Scientist: The target is a FeoA-like domain protein, of the ferrous iron transporter family, from an unclassified Chloroflexota.

Its sequence is: MQSLPVIPLADLKSGESATISALKAGRNINARLSTLGFTPGVMIYMTHNYGHGPIVVTVRDTRIALGRGEAQTILVTREKE

The starting antibody Fv is: VH: EVQLVESGGDLVKPGGSLKLSCAASGFTFDEYGMSWVRQTPDKRLEWVATILAITDSTYYPDTVKGRFTISRDNAKNTLYLQMSSLKSEDTAMYYCTRDGEGKILVPGAFEYWGQGTSVTVSS VL: NIMMTQSPSSLAVSAGEKVTMNCKSSQSVPTFFDNKNDLAWYQQKPGQSPKLLIYWASTRASGVPDRFTGSGSGTDFTLTISSVQTEDLAVYYCHQYDLNFPWTFGGGTKLEIK

Predicted starting complex, target first:
């Protein structure tokens, strides 16, 4: 398979899963997300994404709401094409 | 044991500015979304602003967008509402709320409310 | 924007009676997950701050007596008090908290006890 596309987390649809590739939200926010389990290689599930407003994701059974600006800076690799 | 105490309400003239504070205790402050909700003299409730946990993203209704700014100081466990270009329609009791009914990191219903601080905008 | 309309605006009943009040939204209130609508009910007694009673349309908040029941889905939601007590004198507000914002409240239902 061609390498899986890397996309912003904001583009993941509700019900889809992906693996975190990179965090590019800035040092302080990256550190806080990392303590919550947002690290490269970890699976992330999109619980709620309506295309506007905050998104809600699940990582290791923890749910977190993120603004769209932050969701654009978290890069993920889709589980399926 | 959760406590939210608002302060800073005052009588101000139209066009004026005011900064409200909400001192929080009894919970891990930076893990919760927080909001401001106001109750106007006719007893209607209006959502005013929300700040998310962790990333501090902010949201406002059109009625206050551009005039009000919600912010927080996690080191002081304090939520703020900076208000500017005040109008008579902003006259209300302003409540601070902790969002999320047992969910730390996702905004939700207003589980805890402070006692409120009164803002009157009158010439 | 989702507009919330409550009815009746006020009512008075005797202690022990069953009370039903309604909240209708202008659009379907979305479900977040587990098919739960982002709809809450608050009680505000005279001189007090609002208090959360019900969230996710039908889940009682901690410490809320069993006589308070939330129900409904979509656009039509109901708060029922099965046997009203004198301390239930209050205004009751519904609130939708859809993450698409804005969050909006109903106009309130005032309950008086005779």
């Amino acid at each position: 398979m061609q390498s899986l596309p890397v996309i912003p987390l904001a583009d993941l649809k509700s019900g889809e899963s992906a693996t975190i590739s990179a965090l590019k939200a800035g040092r302080n926010i990256n550190a806080r997300l990392s303590t919550l389990g947002f690290t490269p290689g970890v699976m992330i599930y999109m619980t709620h994404n309506y295309g506007h407003g905050p998104i809600v994701v699940t990582v290791r059974d923890t749910r977190i709401a993120l603004g769209r600006g932050e969701a654009q800076t978290i890069l993920v690799t889709r589980e399926k094409e | 044991e959760v406590q939210l105490v608002e302060s800073g309400g005052d009588l101000v003239k139209p066009g004026g500015s005011l900064k409200l504070s909400c001192a929080a205790s009894g919970f891990t402050f930076d893990e919760y979304g927080m909001s401001w909700v106001r109750q106007t003299p006719d007893k209607r409730l209006e959502w005013v602003a929300t700040i998310l946990a962790i990333t501090d993203s902010t949201y406002y209704p059109d009625t206050v967008k551009g005039r009000f700014t919600i912010s927080r100081d996690n080191a002081k466990n304090t939520l703020y509402l900076q208000m500017s270009s005040l109008k008579s329609e902003d006259t209300a009791m302003y409540y601070c709320t902790r969002d999320g009914e047992g969910k730390i990191l996702v905004p939700g219903a207003f589980e805890y409310w402070g006692q409120g601080t009164s803002v009157t905008v009158s010439s | 924007n989702i507009m919330m309309t409550q009815s009746p605006s006020s009512l008075a009943v005797s202690a022990g009676e069953k009370v039903t009040m309604n909240c209708k939204s202008s659009q379907s209130v979305p479900t977040f997950f587990d098919n739960k609508n982002d709809l809450a009910w608050y009680q505000q007694k005279p001189g007090q701050s609002p208090k959360l009673l019900i969230y996710w349309a039908s889940t009682r908040a901690s410490g809320v007596p069993d006589r308070f029941t939330g129900s409904g889905s979509g656009t039509d939601f109901t708060l029922t008090i099965s046997s009203v007590q004198t301390e239930d004198l209050a205004v009751y507000y519904c609130h939708q908290y859809d993450l698409n914002f804005p969050w909006t409240f109903g106009g309130g239902t005032k309950l008086e006890i005779k």

How does it sit?

Colleague: All structures and binding outcomes here are computed, not measured. Numbering is sequential along each chain, and residues without VH or VL are the target's.

CDR-H2 reaches the helical residues R32, L36 and E70. In CDR-H3, VH L105 makes a backbone hydrogen bond with A65, and VH V106 lies against strand residues V56, R63 and I64. VL covers T47, H48 and the loop from Y50 to P54. Each step mutates the template, the best design so far.

Scientist: What does VH T55K + VL P30Q do?

Colleague: It is a large predicted loss. VH T55 rests against E70, and VL P30 grazes Y50. Lysine could in principle pair with E70, but the variant has no reliable placement, and either mutation could be responsible.

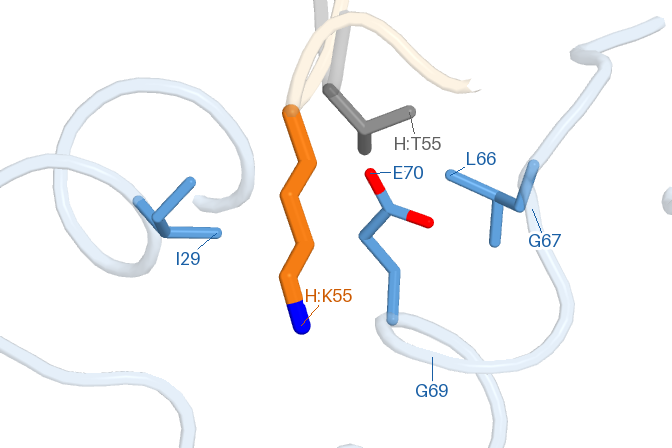
VH T55K near the target's L66, G67 and E70, with the old side chain gray, the new one orange and target residues blue. The close-ups each come from a single predicted structure, whose polar contacts are dashed; the text follows the consensus of the predictions, so the two can differ.

Scientist: And VH T55N + VL L99W?

Colleague: A much poorer predicted binder. The template's contacts are VH T55 with E70 and VL L99 with H48 and P54; the replacements cannot be placed with confidence. Tryptophan may be too bulky, though its effect isn't isolated.

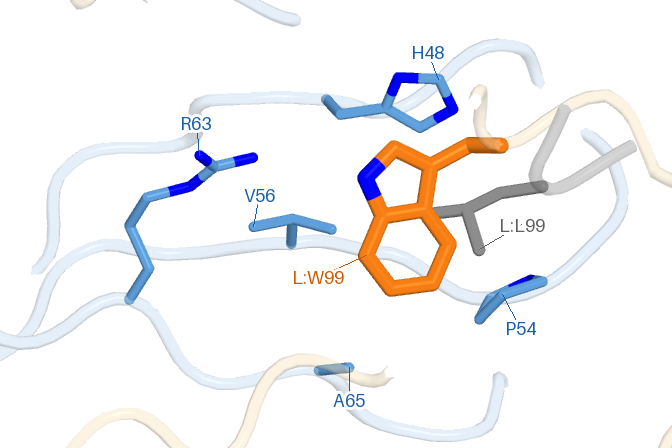
VL L99W beside H48, P54 and V56.

Scientist: What about VH Y59K + VH V106I?

Colleague: The modelled interaction gets far weaker. This removes the ring lying on P54 and enlarges the valine against V56, R63 and I64. The pose becomes uncertain, and the two effects can't be separated.

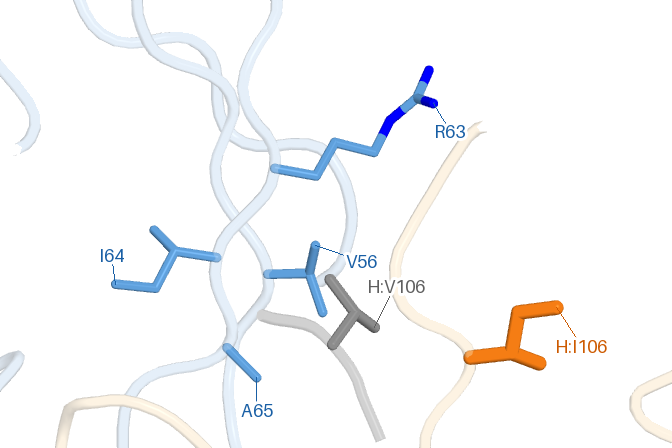
VH V106I, laid onto the earlier design's pose, with V56, R63 and I64.

Scientist: VL F101W on its own?

Colleague: That is predicted to destabilize the complex badly. Phenylalanine meets P54, whereas tryptophan yields no dependable pose. I infer there is little room for a larger ring.

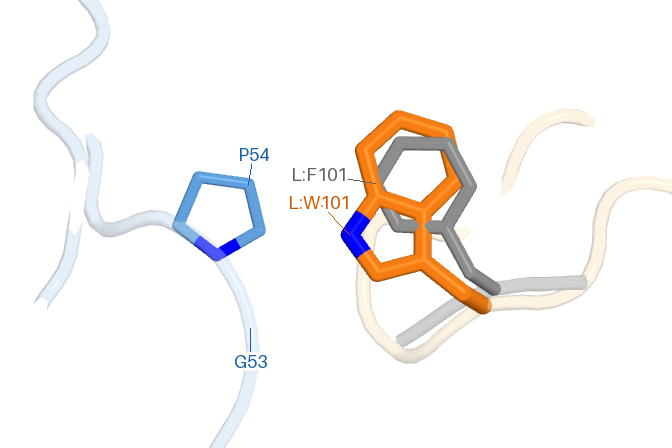
VL F101W next to G53 and P54.

Scientist: How does VL L99Q fare?

Colleague: It is predicted to be very harmful, leaving the binding position unclear. Leucine offers the H48 and P54 rings a nonpolar surface, which a polar amide probably can't replace.

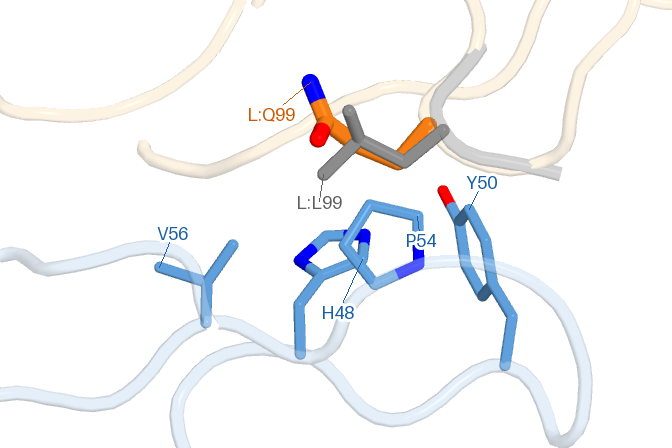
VL L99Q among H48, Y50, P54 and V56.

Scientist: Take VH L52F + VH V106H.

Colleague: A predicted loss. VH L52 touches A65 and L66, and VH V106 sits on the neighbouring strand surface. With rings at both positions, no convincing arrangement emerges. Crowding at either is plausible.

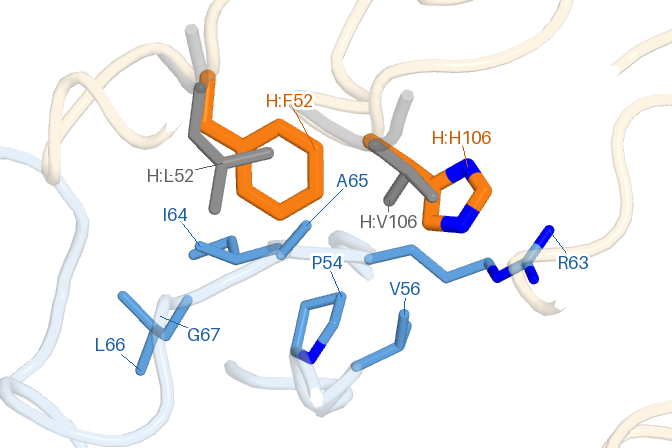
VH L52F + VH V106H with V56, R63, I64, A65 and L66.

Scientist: Could VH V106E pair with R63?

Colleague: It is a poorer predicted binder, with no settled pose to show a salt bridge. Valine also covers V56 and I64, and burying a charge against those nonpolar residues is likely costly.

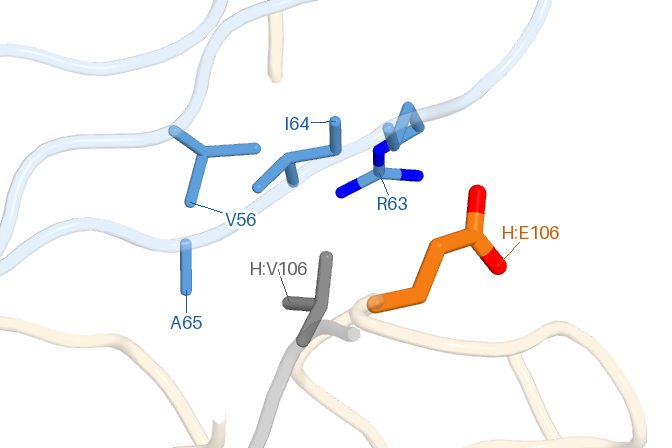
VH V106E facing V56, R63 and I64.

Scientist: What happens with VH I104G?

Colleague: The modelled interaction gets stronger, and this becomes the template. Neither residue touches the target consistently, and a hydrogen bond from VL N100 to H52 is lost, so contacts don't explain it. Glycine may let CDR-H3 settle more easily.

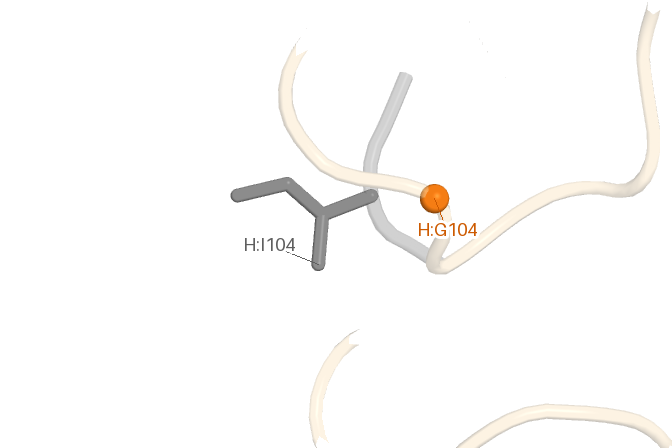
VH I104G, with no target residue close enough to draw.

Scientist: Then VH A109P + VL W103Y?

Colleague: A predicted gain, and both mutations carry forward. Neither position has a steady target contact before or after. Elsewhere, R32 gains backbone hydrogen bonds from VH D30 and VH A53, and a salt bridge with VH D56. VL gives up its F33 contact with T47, its N100 contact with Y50 and its D34 salt bridge with R63. The pair may shift the loops toward R32, but neither earns the credit alone.

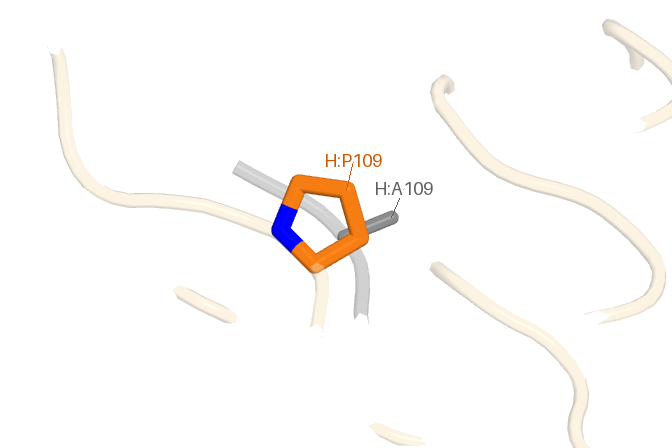
VH A109P, with no target residue within drawing range.

Scientist: VH Y59F removes just a hydroxyl. What follows?

Colleague: It is predicted to be harmful. The ring keeps P54 and adds G53, and VL F33 regains T47. However, VL N100 loses its G51 contact and backbone-mediated hydrogen bonds with H52. The hydroxyl may indirectly support the fit around that loop.

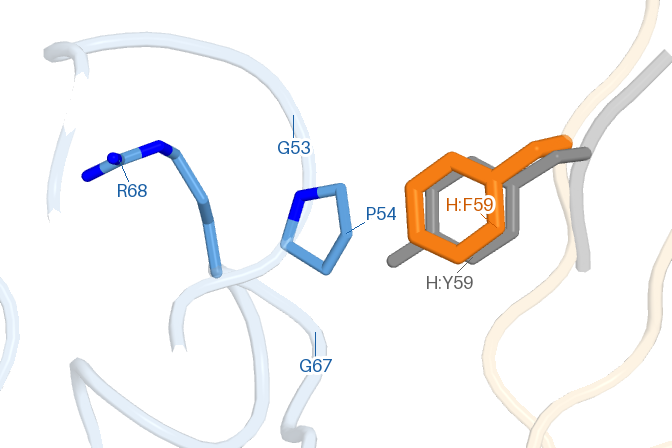
VH Y59F by G53, P54, G67 and R68.

Scientist: And VH V106D?

Colleague: A large predicted loss, with no trustworthy placement. Like glutamate, aspartate brings charge to the spot where valine covers V56, R63 and I64. The nonpolar cover apparently matters more than a possible pairing with arginine.

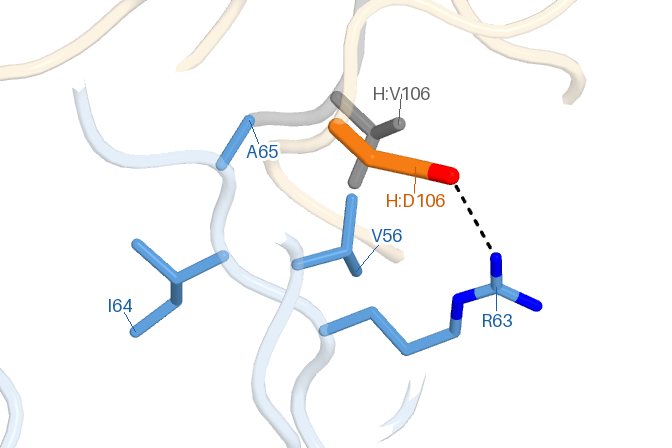
VH V106D alongside V56, R63 and I64.

Scientist: What comes of VH A53S + VL N100Y?

Colleague: The modelled interaction gets much weaker. Serine keeps alanine's backbone bond to R32. Tyrosine leans on Y50 and H52 but gives up asparagine's G51 contact and hydrogen bonds to H52 and G53. New contacts, VH T55 with L66 and VL L99 with P54, don't compensate. I suspect the lost bonds, though serine could contribute.

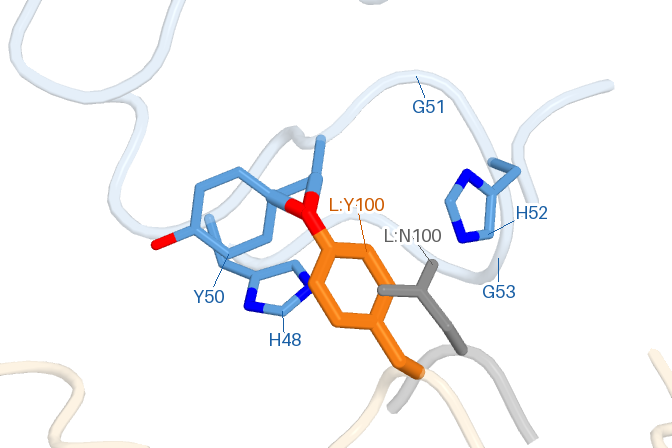
VL N100Y at the loop bearing Y50, G51, H52 and G53.

Scientist: How about VH Y59G?

Colleague: It is a far poorer predicted binder, and its pose is unresolved. Glycine removes the ring that covers P54. Since phenylalanine costs less, both ring and hydroxyl seem to count.

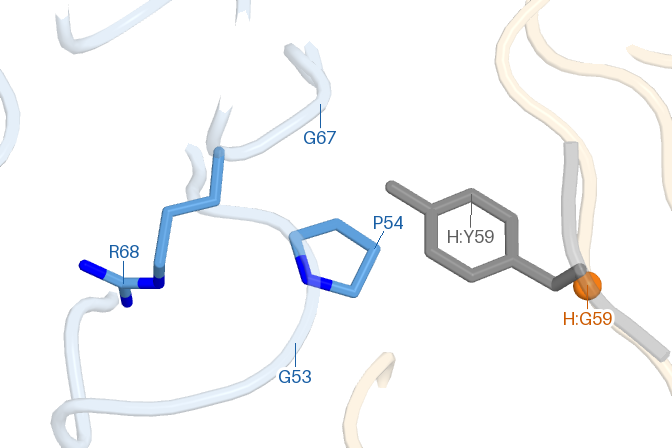
VH Y59G near G53 and P54.

Scientist: VH I54V + VH L105N?

Colleague: They are predicted to destabilize the complex. Valine retains isoleucine's contacts with R32, L33 and L36. Asparagine still touches I64, but bonds to the A65 backbone through its side chain, replacing leucine's backbone-to-backbone bond. VH D30 also loses R32, and VH V106 loses I64. The altered A65 bond may matter, but neither mutation is isolated.

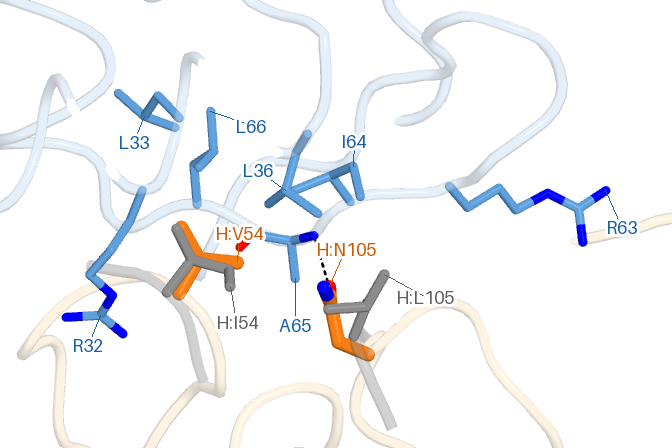
VH I54V + VH L105N with R32, L33, L36, I64 and A65.

Scientist: What does VH L105G give?

Colleague: A better predicted binder, which becomes the template. Leucine's I64 contact goes, and glycine only brushes A65, but VH G104 takes over the backbone bond to A65. VH L52 gains P54 and VH T55 gains L66. Adjacent glycines probably let the loop pair with the strand differently while CDR-H2 closes in.

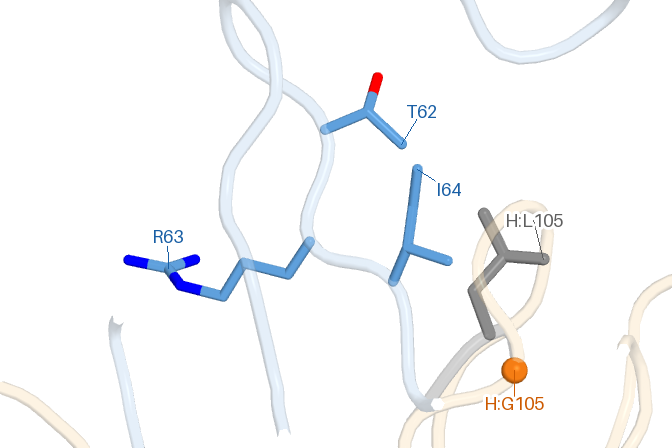
VH L105G beside T62, R63 and I64.

Scientist: And VH G105N + VL F33D?

Colleague: A predicted loss. Asparagine bonds to the A65 backbone that glycine grazed. Aspartate trades phenylalanine's contacts with T47 and R63 for a salt bridge to R63, which VL F32 now touches too. But VH L52 loses P54 and VH T55 loses L66. The new polar bonds seem not to repay the lost packing, though either mutation could be at fault.

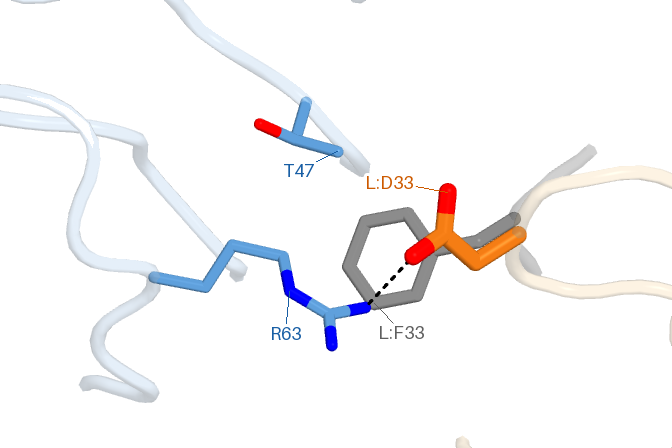
VL F33D with T47 and R63.

Scientist: Which design comes out best overall?

Colleague: The one carrying VH I104G + VH L105G + VH A109P + VL W103Y. It is a far better predicted binder than the start, with a confidently modelled interface.

Its sequence is: VH: EVQLVESGGDLVKPGGSLKLSCAASGFTFDEYGMSWVRQTPDKRLEWVATILAITDSTYYPDTVKGRFTISRDNAKNTLYLQMSSLKSEDTAMYYCTRDGEGKGGVPGPFEYWGQGTSVTVSS VL: NIMMTQSPSSLAVSAGEKVTMNCKSSQSVPTFFDNKNDLAWYQQKPGQSPKLLIYWASTRASGVPDRFTGSGSGTDFTLTISSVQTEDLAVYYCHQYDLNFPYTFGGGTKLEIK

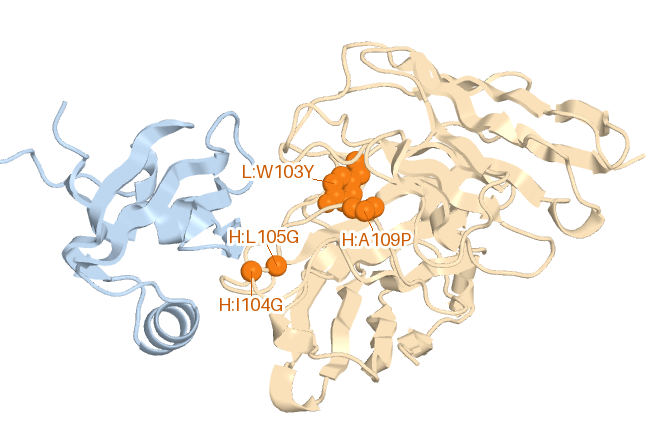
The whole final complex, with the target pale blue, the binder pale orange and side chains that differ from the start as orange spheres.

Scientist: So what does this target want?

Colleague: On the strands, the predictions favor a compact nonpolar VH V106 against V56, R63 and I64, and glycines at VH 104 and 105, with the first pairing backbone to backbone with A65. Proline at VH 109 and tyrosine at VL 103 help as a pair, seemingly indirectly.

Around H48 and P54, they favor tyrosine at VH 59, phenylalanine at VL 101 and leucine at VL 99. VL N100 supplies a small amide and hydrogen bonds to the H52 and G53 backbone, while the VL F32 and VL F33 rings cover T47, H48, V56 and R63.

On the helical side, the best model has VH D30 and VH A53 holding R32 through their backbones, aliphatic VH L52 and VH I54 covering the target's leucines, and hydroxyl-bearing VH T55 and VH S57 by E70.

The predictions argue against acids at VH 106 despite the nearby R63, glutamine at VL 99, a larger ring at VL 101, and trimming VH Y59.